The target is a DinB-like domain-containing protein from Flavobacteriales.

Target sequence: MTAELSYSFEVLGVTRNNVLNLLDELSYEQLIKVPEGFNNSILWNAVHNLTVQQLLCYRLSDLELSVDEKFIDPFKKGTTGKEVISEELIAEFKQVYITSIAQLREDYKMGLFKTFQEYTTSYNITLKSVEEVINFNNTHEGLHFGYMMALKKLVI

Starting nanobody binder, numbered sequentially along the chain: EVQLVESGGGLVQAGGSLRLSCAASGRTFGILFMGWFRQAPGKERTFVARINAGNSITYYADSVKGRFTISRDNAKNTVYLQMNSLKPEDTAIYYCAALVFINVFESKMYWGQGTQVTVSS

This is the structural model for those sequences.
């Protein structure tokens, strides 16, 4: 694994720790609130980061996802997650959110990612490999973290 | 520390079946997945199959898909590899592996000592 890719995993870990710290500061009601003028909640944005990372890394590599489908379909673009969100889901999410990084790292090291379906994101960048996904995903998760920090101001 | 002990290897004719077992002991909390790798003579160790500890999601190498089935007995901390329709190219030392979560930056793969599988034509 290259030094560049190792750094990308480090950034992912730090970003997700920062997200977890933000989630831990807020009540259930604050986490699920959708403020006026916004389309989704803090919690949705956090789970959505896991959803997208899984789809981009595993689905585009023709692999089954490494996490339960309950974290996927309800949190895709255009959803709210409201029908599945609960205290229990949040607790499970917080564990999966960080352990999925370890799974991705080891899946990469053991050569699980053999093929990749080229994909142009809504950010208008074309991804051609899982290595490019891992790199780009940090930009995407950072964008949603920034969005969560703005939402926090409207729910506290 | 995690200790992994494989069993069930042996000699079998092509088309036959074997069932490998791997028992985990010691510090087994935090295991994210358990699985099997194999090493043919003169080649690098390659992935065969793995099963996630929490949700039992499985992955298989293309070369074994449809012929091998991985399963887990959570009560015994044991994983099994059912190997059907065996081919001479399946001949290898089969290693059990367990990935243990340490923190967001670190995980460790533990390995068994391996069990020989030989498929004769």
């Amino acid at each position: 694994m290259t030094a560049e890719l190792s750094y990308s995993f480090e950034v992912l870990g730090v970003t997700r720790n920062n997200v977890l710290n933000l989630l831990d500061e807020l009540s259930y009601e604050q986490l699920i609130k959708v403020p006026e003028g916004f389309n989704n909640s803090i919690l949705w944005n956090a789970v959505h980061n896991l959803t997208v990372q899984q789809l981009l890394c595993y689905r585009l590599s023709d692999l089954e996802l490494s996490v339960d489908e309950k974290f996927i379909d309800p949190f895709k673009k255009g959803t709210t997650g409201k029908e599945v969100i609960s205290e229990e889901l949040i607790a499970e999410f917080k564990q999966v959110y960080i352990t999925s990084i370890a799974q991705l790292r080891e899946d990469y090291k053991m050569g699980l990612f053999k093929t990749f379906q080229e994909y142009t994101t809504s950010y208008n960048i074309t991804l051609k490999s899982v290595e490019e996904v891992i790199n780009f995903n940090n930009t995407h998760e950072g964008l949603h973290f920034g969005y969560m920090m703005a939402l926090k101001k409207l729910v506290i | 520390e995690v200790q992994l002990v494989e069993s069930g290897g042996g000699l079998v004719q092509a088309g036959g079946s074997l069932r490998l077992s791997c028992a985990a002991s010691g510090r087994t909390f935090g295991i994210l997945f358990m699985g099997w790798f194999r090493q043919a003579p003169g080649k690098e160790r390659t992935f065969v199959a793995r099963i996630n500890a929490g949700n039992s999601i499985t992955y298989y190498a293309d070369s074994v898909k449809g012929r091998f089935t991985i399963s887990r007995d959570n009560a015994k901390n044991t994983v099994y590899l059912q190997m059907n329709s065996l081919k001479p190219e399946d001949t290898a030392i089969y290693y059990c592996a367990a990935l243990v979560f340490i923190n967001v930056f670190e995980s460790k793969m533990y390995w068994g000592q391996g069990t020989q599988v030989t498929v004769s034509s």

All structures and effects on binding described here come from computer prediction, not measurement.

Round 1. In the binder, Phe33 of CDR1 rests on target Met110, and Ile57 of CDR2 on target Ser66. What do the substitutions F33S and I57V do?

Result: The pair is predicted to improve binding, and this variant becomes the working design. Ser33 hydrogen-bonds to target Gln103, Val57 meets target Glu64, and binder Arg50 picks up the contact with target Met110. A small polar residue at 33 may give its neighbors room, though the two substitutions cannot be judged separately.

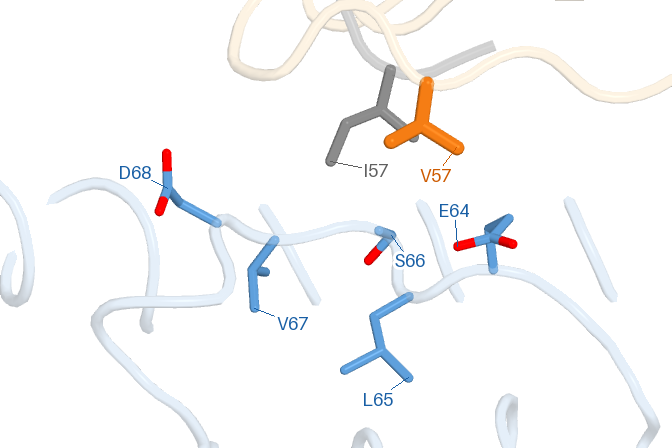
I57V, with the old side chain in gray, the new one in orange and target residues Glu64 to Asp68 in blue. Here and below, any dashes link polar atoms that lie close in one sampled model; some don't hold up in repeat predictions, and the text doesn't count them.

Round 2. Binder Ala53 has no stable target contact, while Val104 in CDR3 touches target Gly13 and Ile98 and hydrogen-bonds through its backbone to target Arg105. How does A53V with V104T fare?

Result: Binding is predicted to improve, and both substitutions join the working design. Thr104 stays against target Gly13 and trades its other contacts for packing and a hydrogen bond with target Asn17. Threonine resembles valine in shape but carries a hydroxyl, a plausible source of the gain. Val53 still lacks a partner but could contribute indirectly.

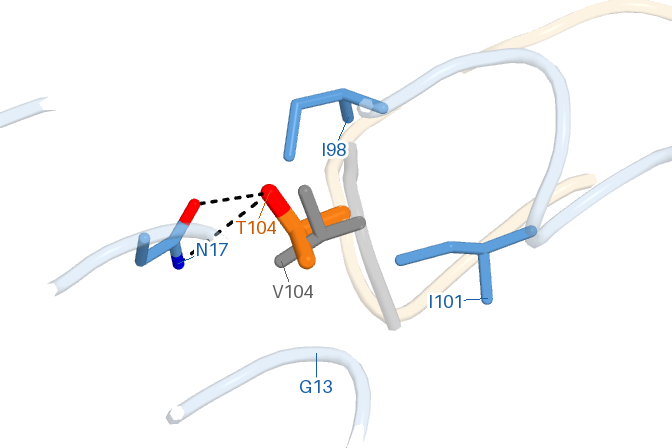
V104T beside target Gly13, Asn17, Ile98 and Ile101.

Round 3. Neither Gly30 nor Lys108 of the binder touches the target consistently. What follows from G30N and K108E?

Result: Predicted binding is essentially unchanged, so the working design stays as it is. Neither new side chain engages the target, which probably explains why even a charge reversal is tolerated.

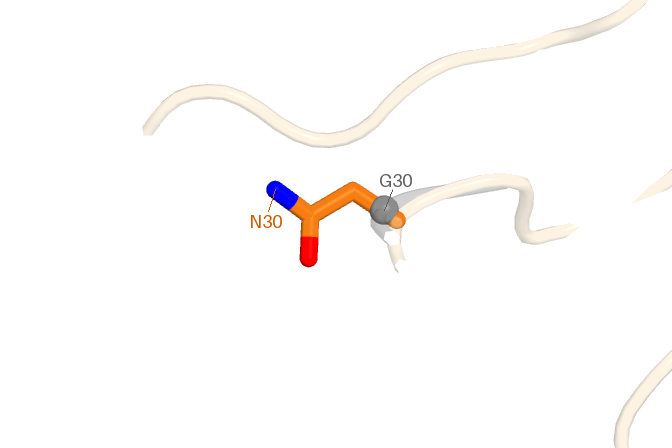
G30N, with no target residue near enough to be drawn.

Round 4. Binder Asn55 hydrogen-bonds to the backbone of target Leu65, Ser66 and Val67, and binder Leu99 lies against target Gln103 and Glu106. What happens with N55I and L99V?

Result: These substitutions are predicted to impair binding and are dropped. Ile55 touches target Val67 and Asp68, but its side chain cannot hydrogen-bond to that loop. The shorter Val99 reaches only target Glu106. Either loss could outweigh the new bonds from binder Ser107 to target Arg105 and Glu106.

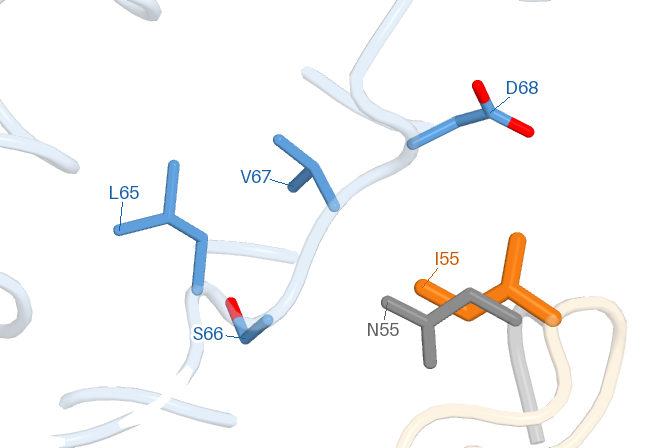
N55I next to target Leu65, Ser66, Val67 and Asp68.

Round 5. Binder Leu32 touches target Thr99, and binder Phe105 covers Glu10, Gly13 and Val14 on a target helix. What is the effect of L32V with F105K?

Result: A large impairment of binding is predicted, and neither substitution is kept. Val32 still meets target Thr99. Lys105 forms a salt bridge with target Glu10 but leaves Gly13 and Val14. Glycine exposes a flat patch of helix that suits a ring, and a charge pair seems a poor exchange for covering it.

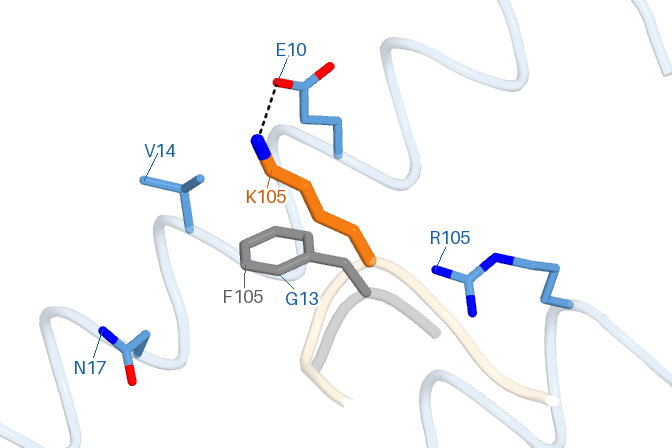
F105K with target Glu10, Gly13, Val14, Asn17 and Arg105.

Round 6. Binder Asn55 bonds to the target backbone from Leu65 to Val67, while binder Phe105 sits over target Glu10, Gly13 and Val14. What if N55S is combined with F105H?

Result: The combination is predicted to impair binding severely and is set aside. The binder cannot be placed reliably on the target, so there are no new contacts to interpret. Serine may be too short for the loop, and histidine too polar for the helix patch.

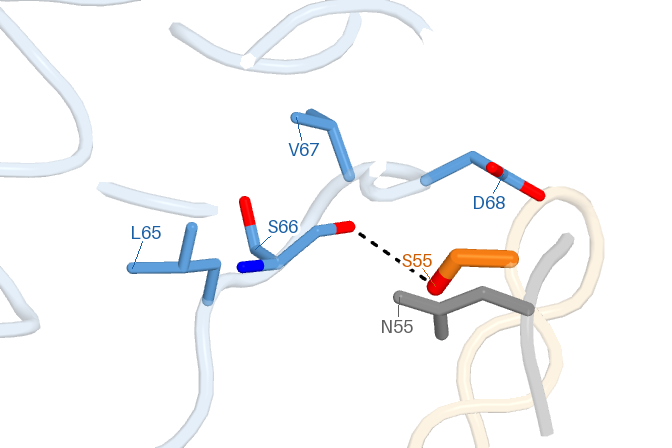
N55S alongside the target segment Leu65 to Asp68.

Round 7. Binder Ser33 hydrogen-bonds to target Gln103. Binder Tyr59 leans on target Leu63 and Leu112 and bonds to the backbone of target Glu64 and Leu65. How do S33P and Y59V affect binding?

Result: They are predicted to impair it greatly, and the working design stands. Pro33 only grazes target Gln103, and Val59 has no lasting contact. Each position loses a hydroxyl, and valine lacks tyrosine's reach, so both substitutions probably contribute.

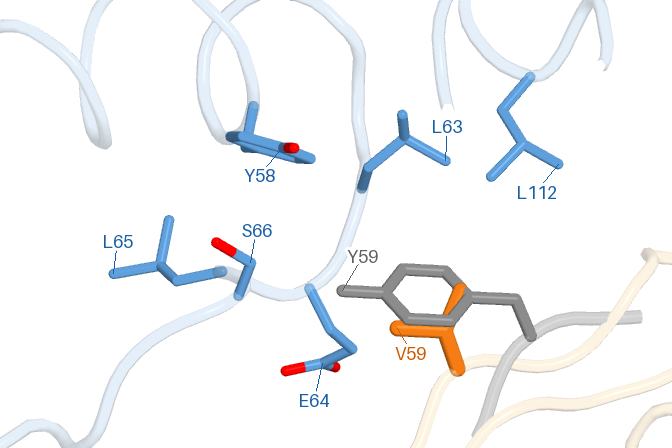
Y59V near target Tyr58, Leu63 to Ser66 and Leu112.

Round 8. Binder Asn55 bonds to the backbone of target Leu65 to Val67, and binder Phe101 lies across target Ile98, Thr99 and Ala102. What comes of N55V plus F101T?

Result: Predicted binding is strongly impaired, so both are discarded. Val55 touches target Val67 and Asp68 without the hydrogen bonds, and Thr101 hardly reaches target Thr99. Binder Thr104 also loses its bond to target Asn17, suggesting that the ring at 101 may help position the rest of CDR3.

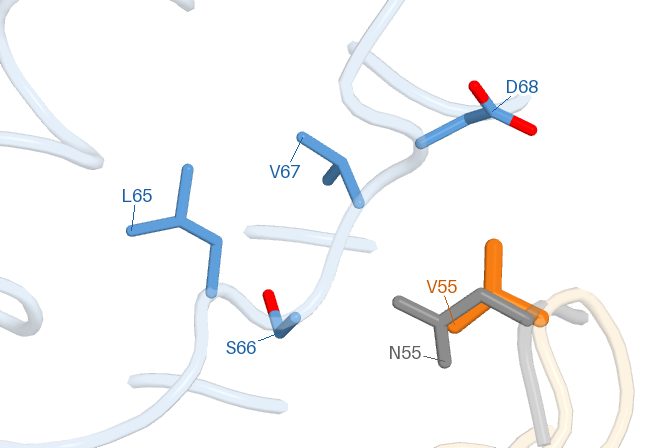
N55V by target Leu65, Ser66, Val67 and Asp68.

Round 9. Binder Ser33 bonds to target Gln103, while binder Thr104 touches target Gly13 and bonds to target Asn17. Where do S33A and T104V lead?

Result: This pair is predicted to impair binding sharply and is not adopted. Ala33 just brushes target Gln103. Val104 contacts target Gly13, Asn17 and Ile98 and regains its backbone bond to target Arg105. That apparently fails to repay the loss of the hydroxyls that pair with the target's amide side chains.

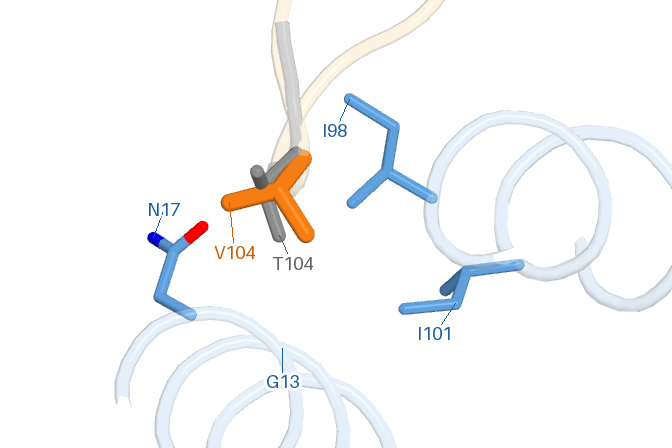
T104V among target Gly13, Asn17, Ile98 and Ile101.

Round 10. Binder Thr104 meets target Gly13 and Asn17, whereas binder Lys108 has no regular partner. What happens when T104V comes with K108Y?

Result: Binding is predicted to be impaired, and the working design is retained. Val104 again gives up the bond to target Asn17, and Tyr108 finds no stable contact, which points to position 104 as the likelier cause. The milder loss than in round 9 hints that binder Ser33 matters too.

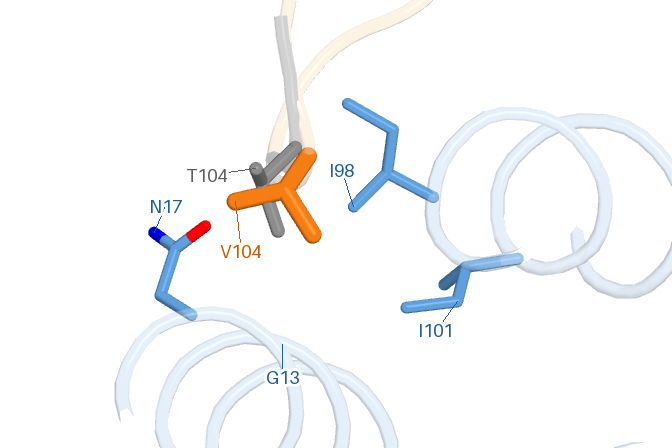
T104V and the surrounding target residues Gly13, Asn17, Ile98 and Ile101.

Round 11. Binder Phe101 rests on target Ile98, Thr99 and Ala102, and binder Phe105 on target Glu10, Gly13 and Val14. What do F101R and F105P bring?

Result: The prediction is severely impaired binding, with no trustworthy arrangement of the complex, and the variant is dropped. Losing both aromatic rings plausibly removes much of the nonpolar packing of CDR3, and proline may also distort the loop.

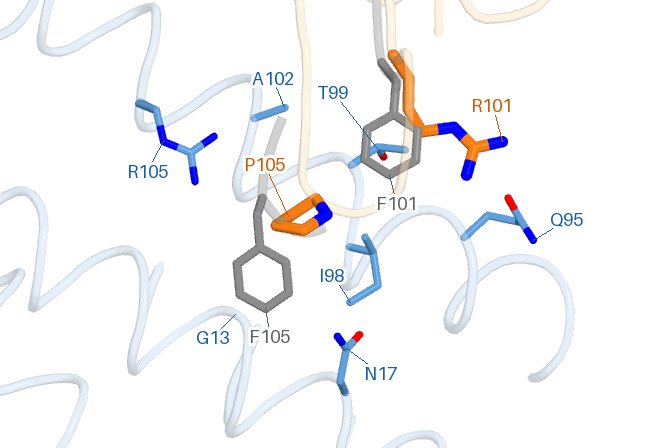
F105P and F101R overlaid on the working design's pose, with target residues including Gly13, Asn17, Ile98, Thr99 and Ala102.

Round 12. Binder Arg50 forms a salt bridge with target Asp107 and lies along target Gln103 and Met110. Binder Phe105 covers target Glu10, Gly13 and Val14. How does R50L with F105Y turn out?

Result: Together they are predicted to impair binding greatly, and neither is carried forward. Leu50 keeps only target Met110, and binder Ser33 loses its bond to target Gln103. Tyr105 leaves target Glu10 but holds Gly13 and Val14 and bonds to Asn17. With the ring preserved, the polar losses around position 50 look the likelier cause, although the added hydroxyl may also cost something.

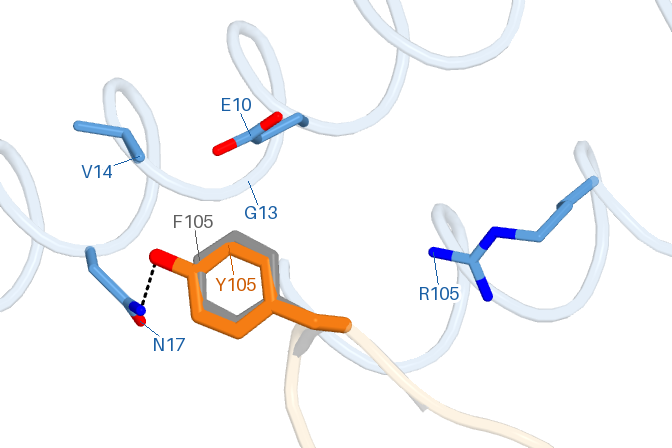
F105Y facing target Glu10, Gly13, Val14, Asn17 and Arg105.

Round 13. Binder Tyr59 engages target Leu63, Leu112 and the backbone of Glu64 and Leu65. Binder Phe101 touches target Ile98, Thr99 and Ala102. What is expected from Y59P and F101G?

Result: Binding is predicted to be heavily impaired, so the working design is unchanged. No dependable pose emerges to explain the loss. Presumably neither proline nor glycine can replace a large aromatic side chain, and separate parts of the interface weaken at once.

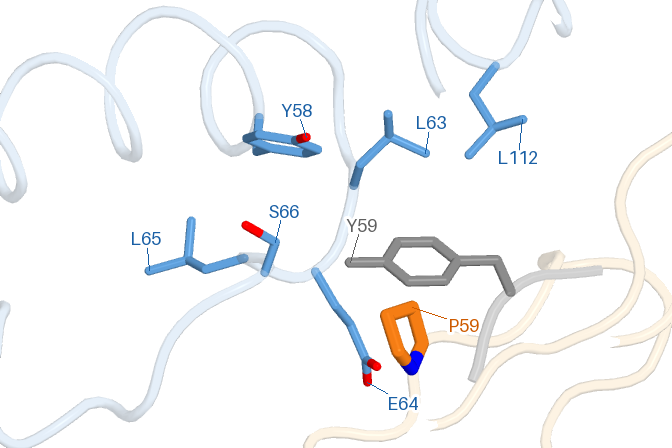
Y59P with target Tyr58, Leu63 to Ser66 and Leu112.

Round 14. Binder Ser33 bonds to target Gln103, and binder Thr104 bonds to target Asn17 while touching Gly13. What do S33N and T104I change?

Result: A major impairment of binding is predicted, and both are left out. Asn33 keeps the bond to target Gln103, but binder Leu99 loses contact with that residue. Ile104 spreads over target Gly13, Arg16, Asn17, Ile98 and Ile101 without a hydrogen bond. Broader packing seems not to replace threonine's hydroxyl, and the larger Asn33 may crowd its neighbors.

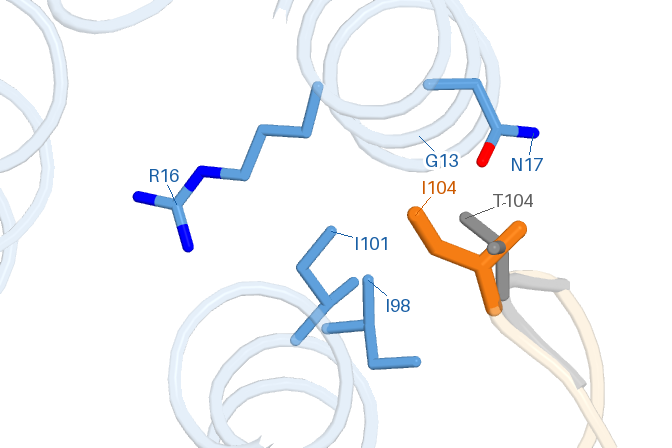
T104I amid target Gly13, Arg16, Asn17, Ile98 and Ile101.

Round 15. Binder Arg50 pairs with target Asp107 and touches target Gln103 and Met110. Binder Tyr59 contacts target Leu63, Leu112 and the backbone of Glu64 and Leu65. How do R50I and Y59L perform?

Result: They are predicted to impair binding strongly and are not retained. Ile50 only skims target Gln103 and Met110, and Leu59 holds target Leu112 alone. Binder Asn55 also loses its bonds to target Leu65 and Ser66. Purely nonpolar side chains appear ill-suited to sites offering a carboxylate and exposed backbone.

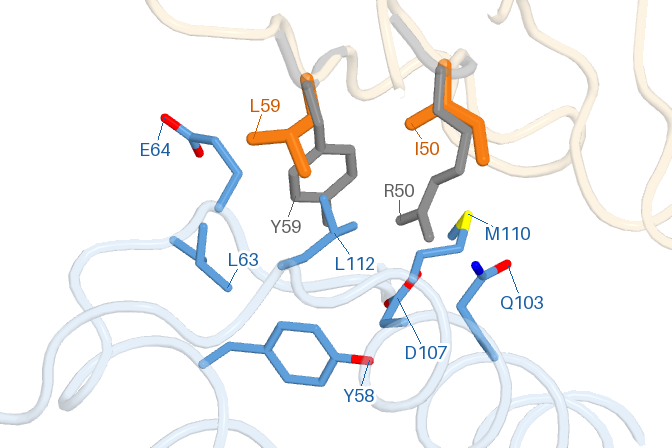
Y59L and R50I with target Tyr58, Leu63, Glu64, Gln103, Asp107, Met110 and Leu112.

Round 16. Binder Tyr59 bonds to the backbone of target Glu64 and Leu65 and touches Leu63 and Leu112, while binder Leu99 meets target Gln103 and Glu106. What about Y59M with L99F?

Result: Impaired binding is predicted, and the working design holds. Met59 lies against target Tyr58, Leu63 and Glu64 but makes neither backbone bond, while Phe99 adds target Ala102 to its contacts. As with valine and leucine at 59, the missing hydroxyl is a likely cost.

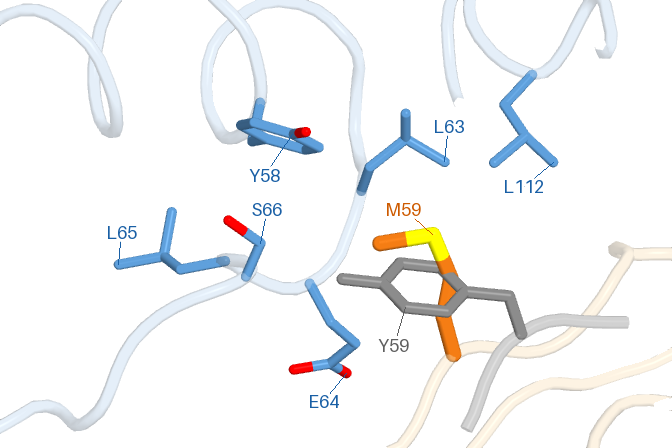
Y59M beside target Tyr58, Leu63 to Ser66 and Leu112.

Round 17. Binder Ser33 bonds to target Gln103, and binder Phe105 spans target Glu10, Gly13 and Val14. What follows from S33G and F105L?

Result: The substitutions are predicted to impair binding severely and are dropped. Gly33 has no consistent contact, Leu105 reaches target Glu10 and Gly13 but not Val14, and binder Thr104 loses its bond to target Asn17. Hydrophobicity alone may not suffice at 105, though the loss of serine could matter as much.

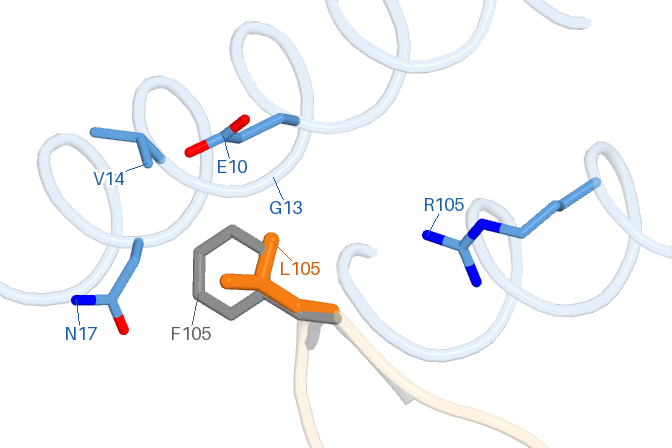
F105L near target Glu10, Gly13, Val14, Asn17 and Arg105.

Round 18. Binder Phe29 makes no lasting target contact. Binder Arg50 forms a salt bridge with target Asp107 and rests on target Gln103 and Met110. What do F29S and R50Y do?

Result: The pair is predicted to improve binding and enters the working design. Tyr50 hydrogen-bonds to target Gln103 and Asp107 and lies against both, as well as Met110. Binder Asn52 bonds to the backbone of target Ser66 in place of binder Asn55. Unlike leucine or isoleucine, tyrosine offers both packing and a polar group, which may make the salt bridge dispensable. Ser29 has no steady partner, but an indirect contribution remains possible.

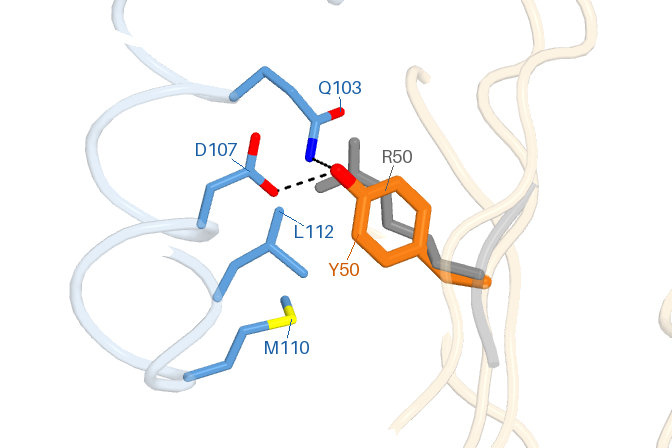
R50Y with target Gln103, Asp107, Met110 and Leu112.

The best design overall carries F29S, F33S, R50Y, A53V, I57V and V104T. It is predicted to bind far better than the starting nanobody, and its interface is modelled with confidence.

Final sequence: EVQLVESGGGLVQAGGSLRLSCAASGRTSGILSMGWFRQAPGKERTFVAYINVGNSVTYYADSVKGRFTISRDNAKNTVYLQMNSLKPEDTAIYYCAALVFINTFESKMYWGQGTQVTVSS

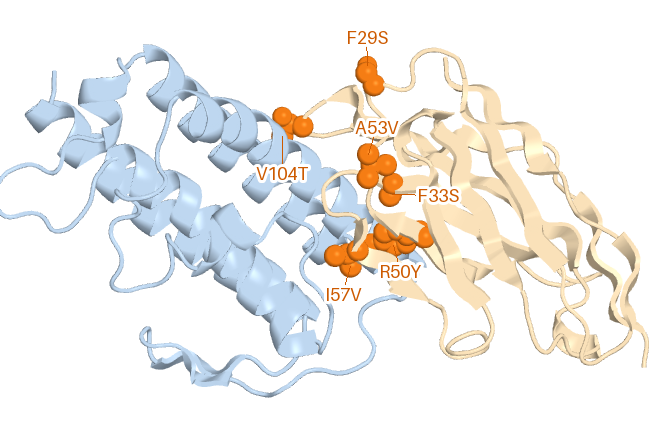
The whole final complex, with the target in pale blue, the binder in pale orange and side chains that differ from the start as orange spheres.

Against this target, the predictions favor aromatic packing combined with well-placed hydrogen bonds, although paired substitutions leave each residue's share uncertain. In CDR3 they favor phenylalanine at 101, against target Ile98 and Thr99, and at 105, over target Glu10, Gly13 and Val14. Between them, threonine at 104 supplies a hydroxyl for target Asn17.

Around target Gln103, Asp107 and Met110, the preferred binder has a small, polar serine at 33, leucine at 99, and a residue at 50 that both packs and hydrogen-bonds, with tyrosine appearing in the best design. The exposed backbone of target Glu64 to Val67 is best served by binder Tyr59 and Asn55, supported by Asn52.

The predictions disfavor aliphatic replacements at binder positions 50, 55, 59 and 104, even when these touch more of the target. They also argue against replacing serine at 33, or exchanging the phenylalanines at 101 and 105 for smaller, more polar or charged residues.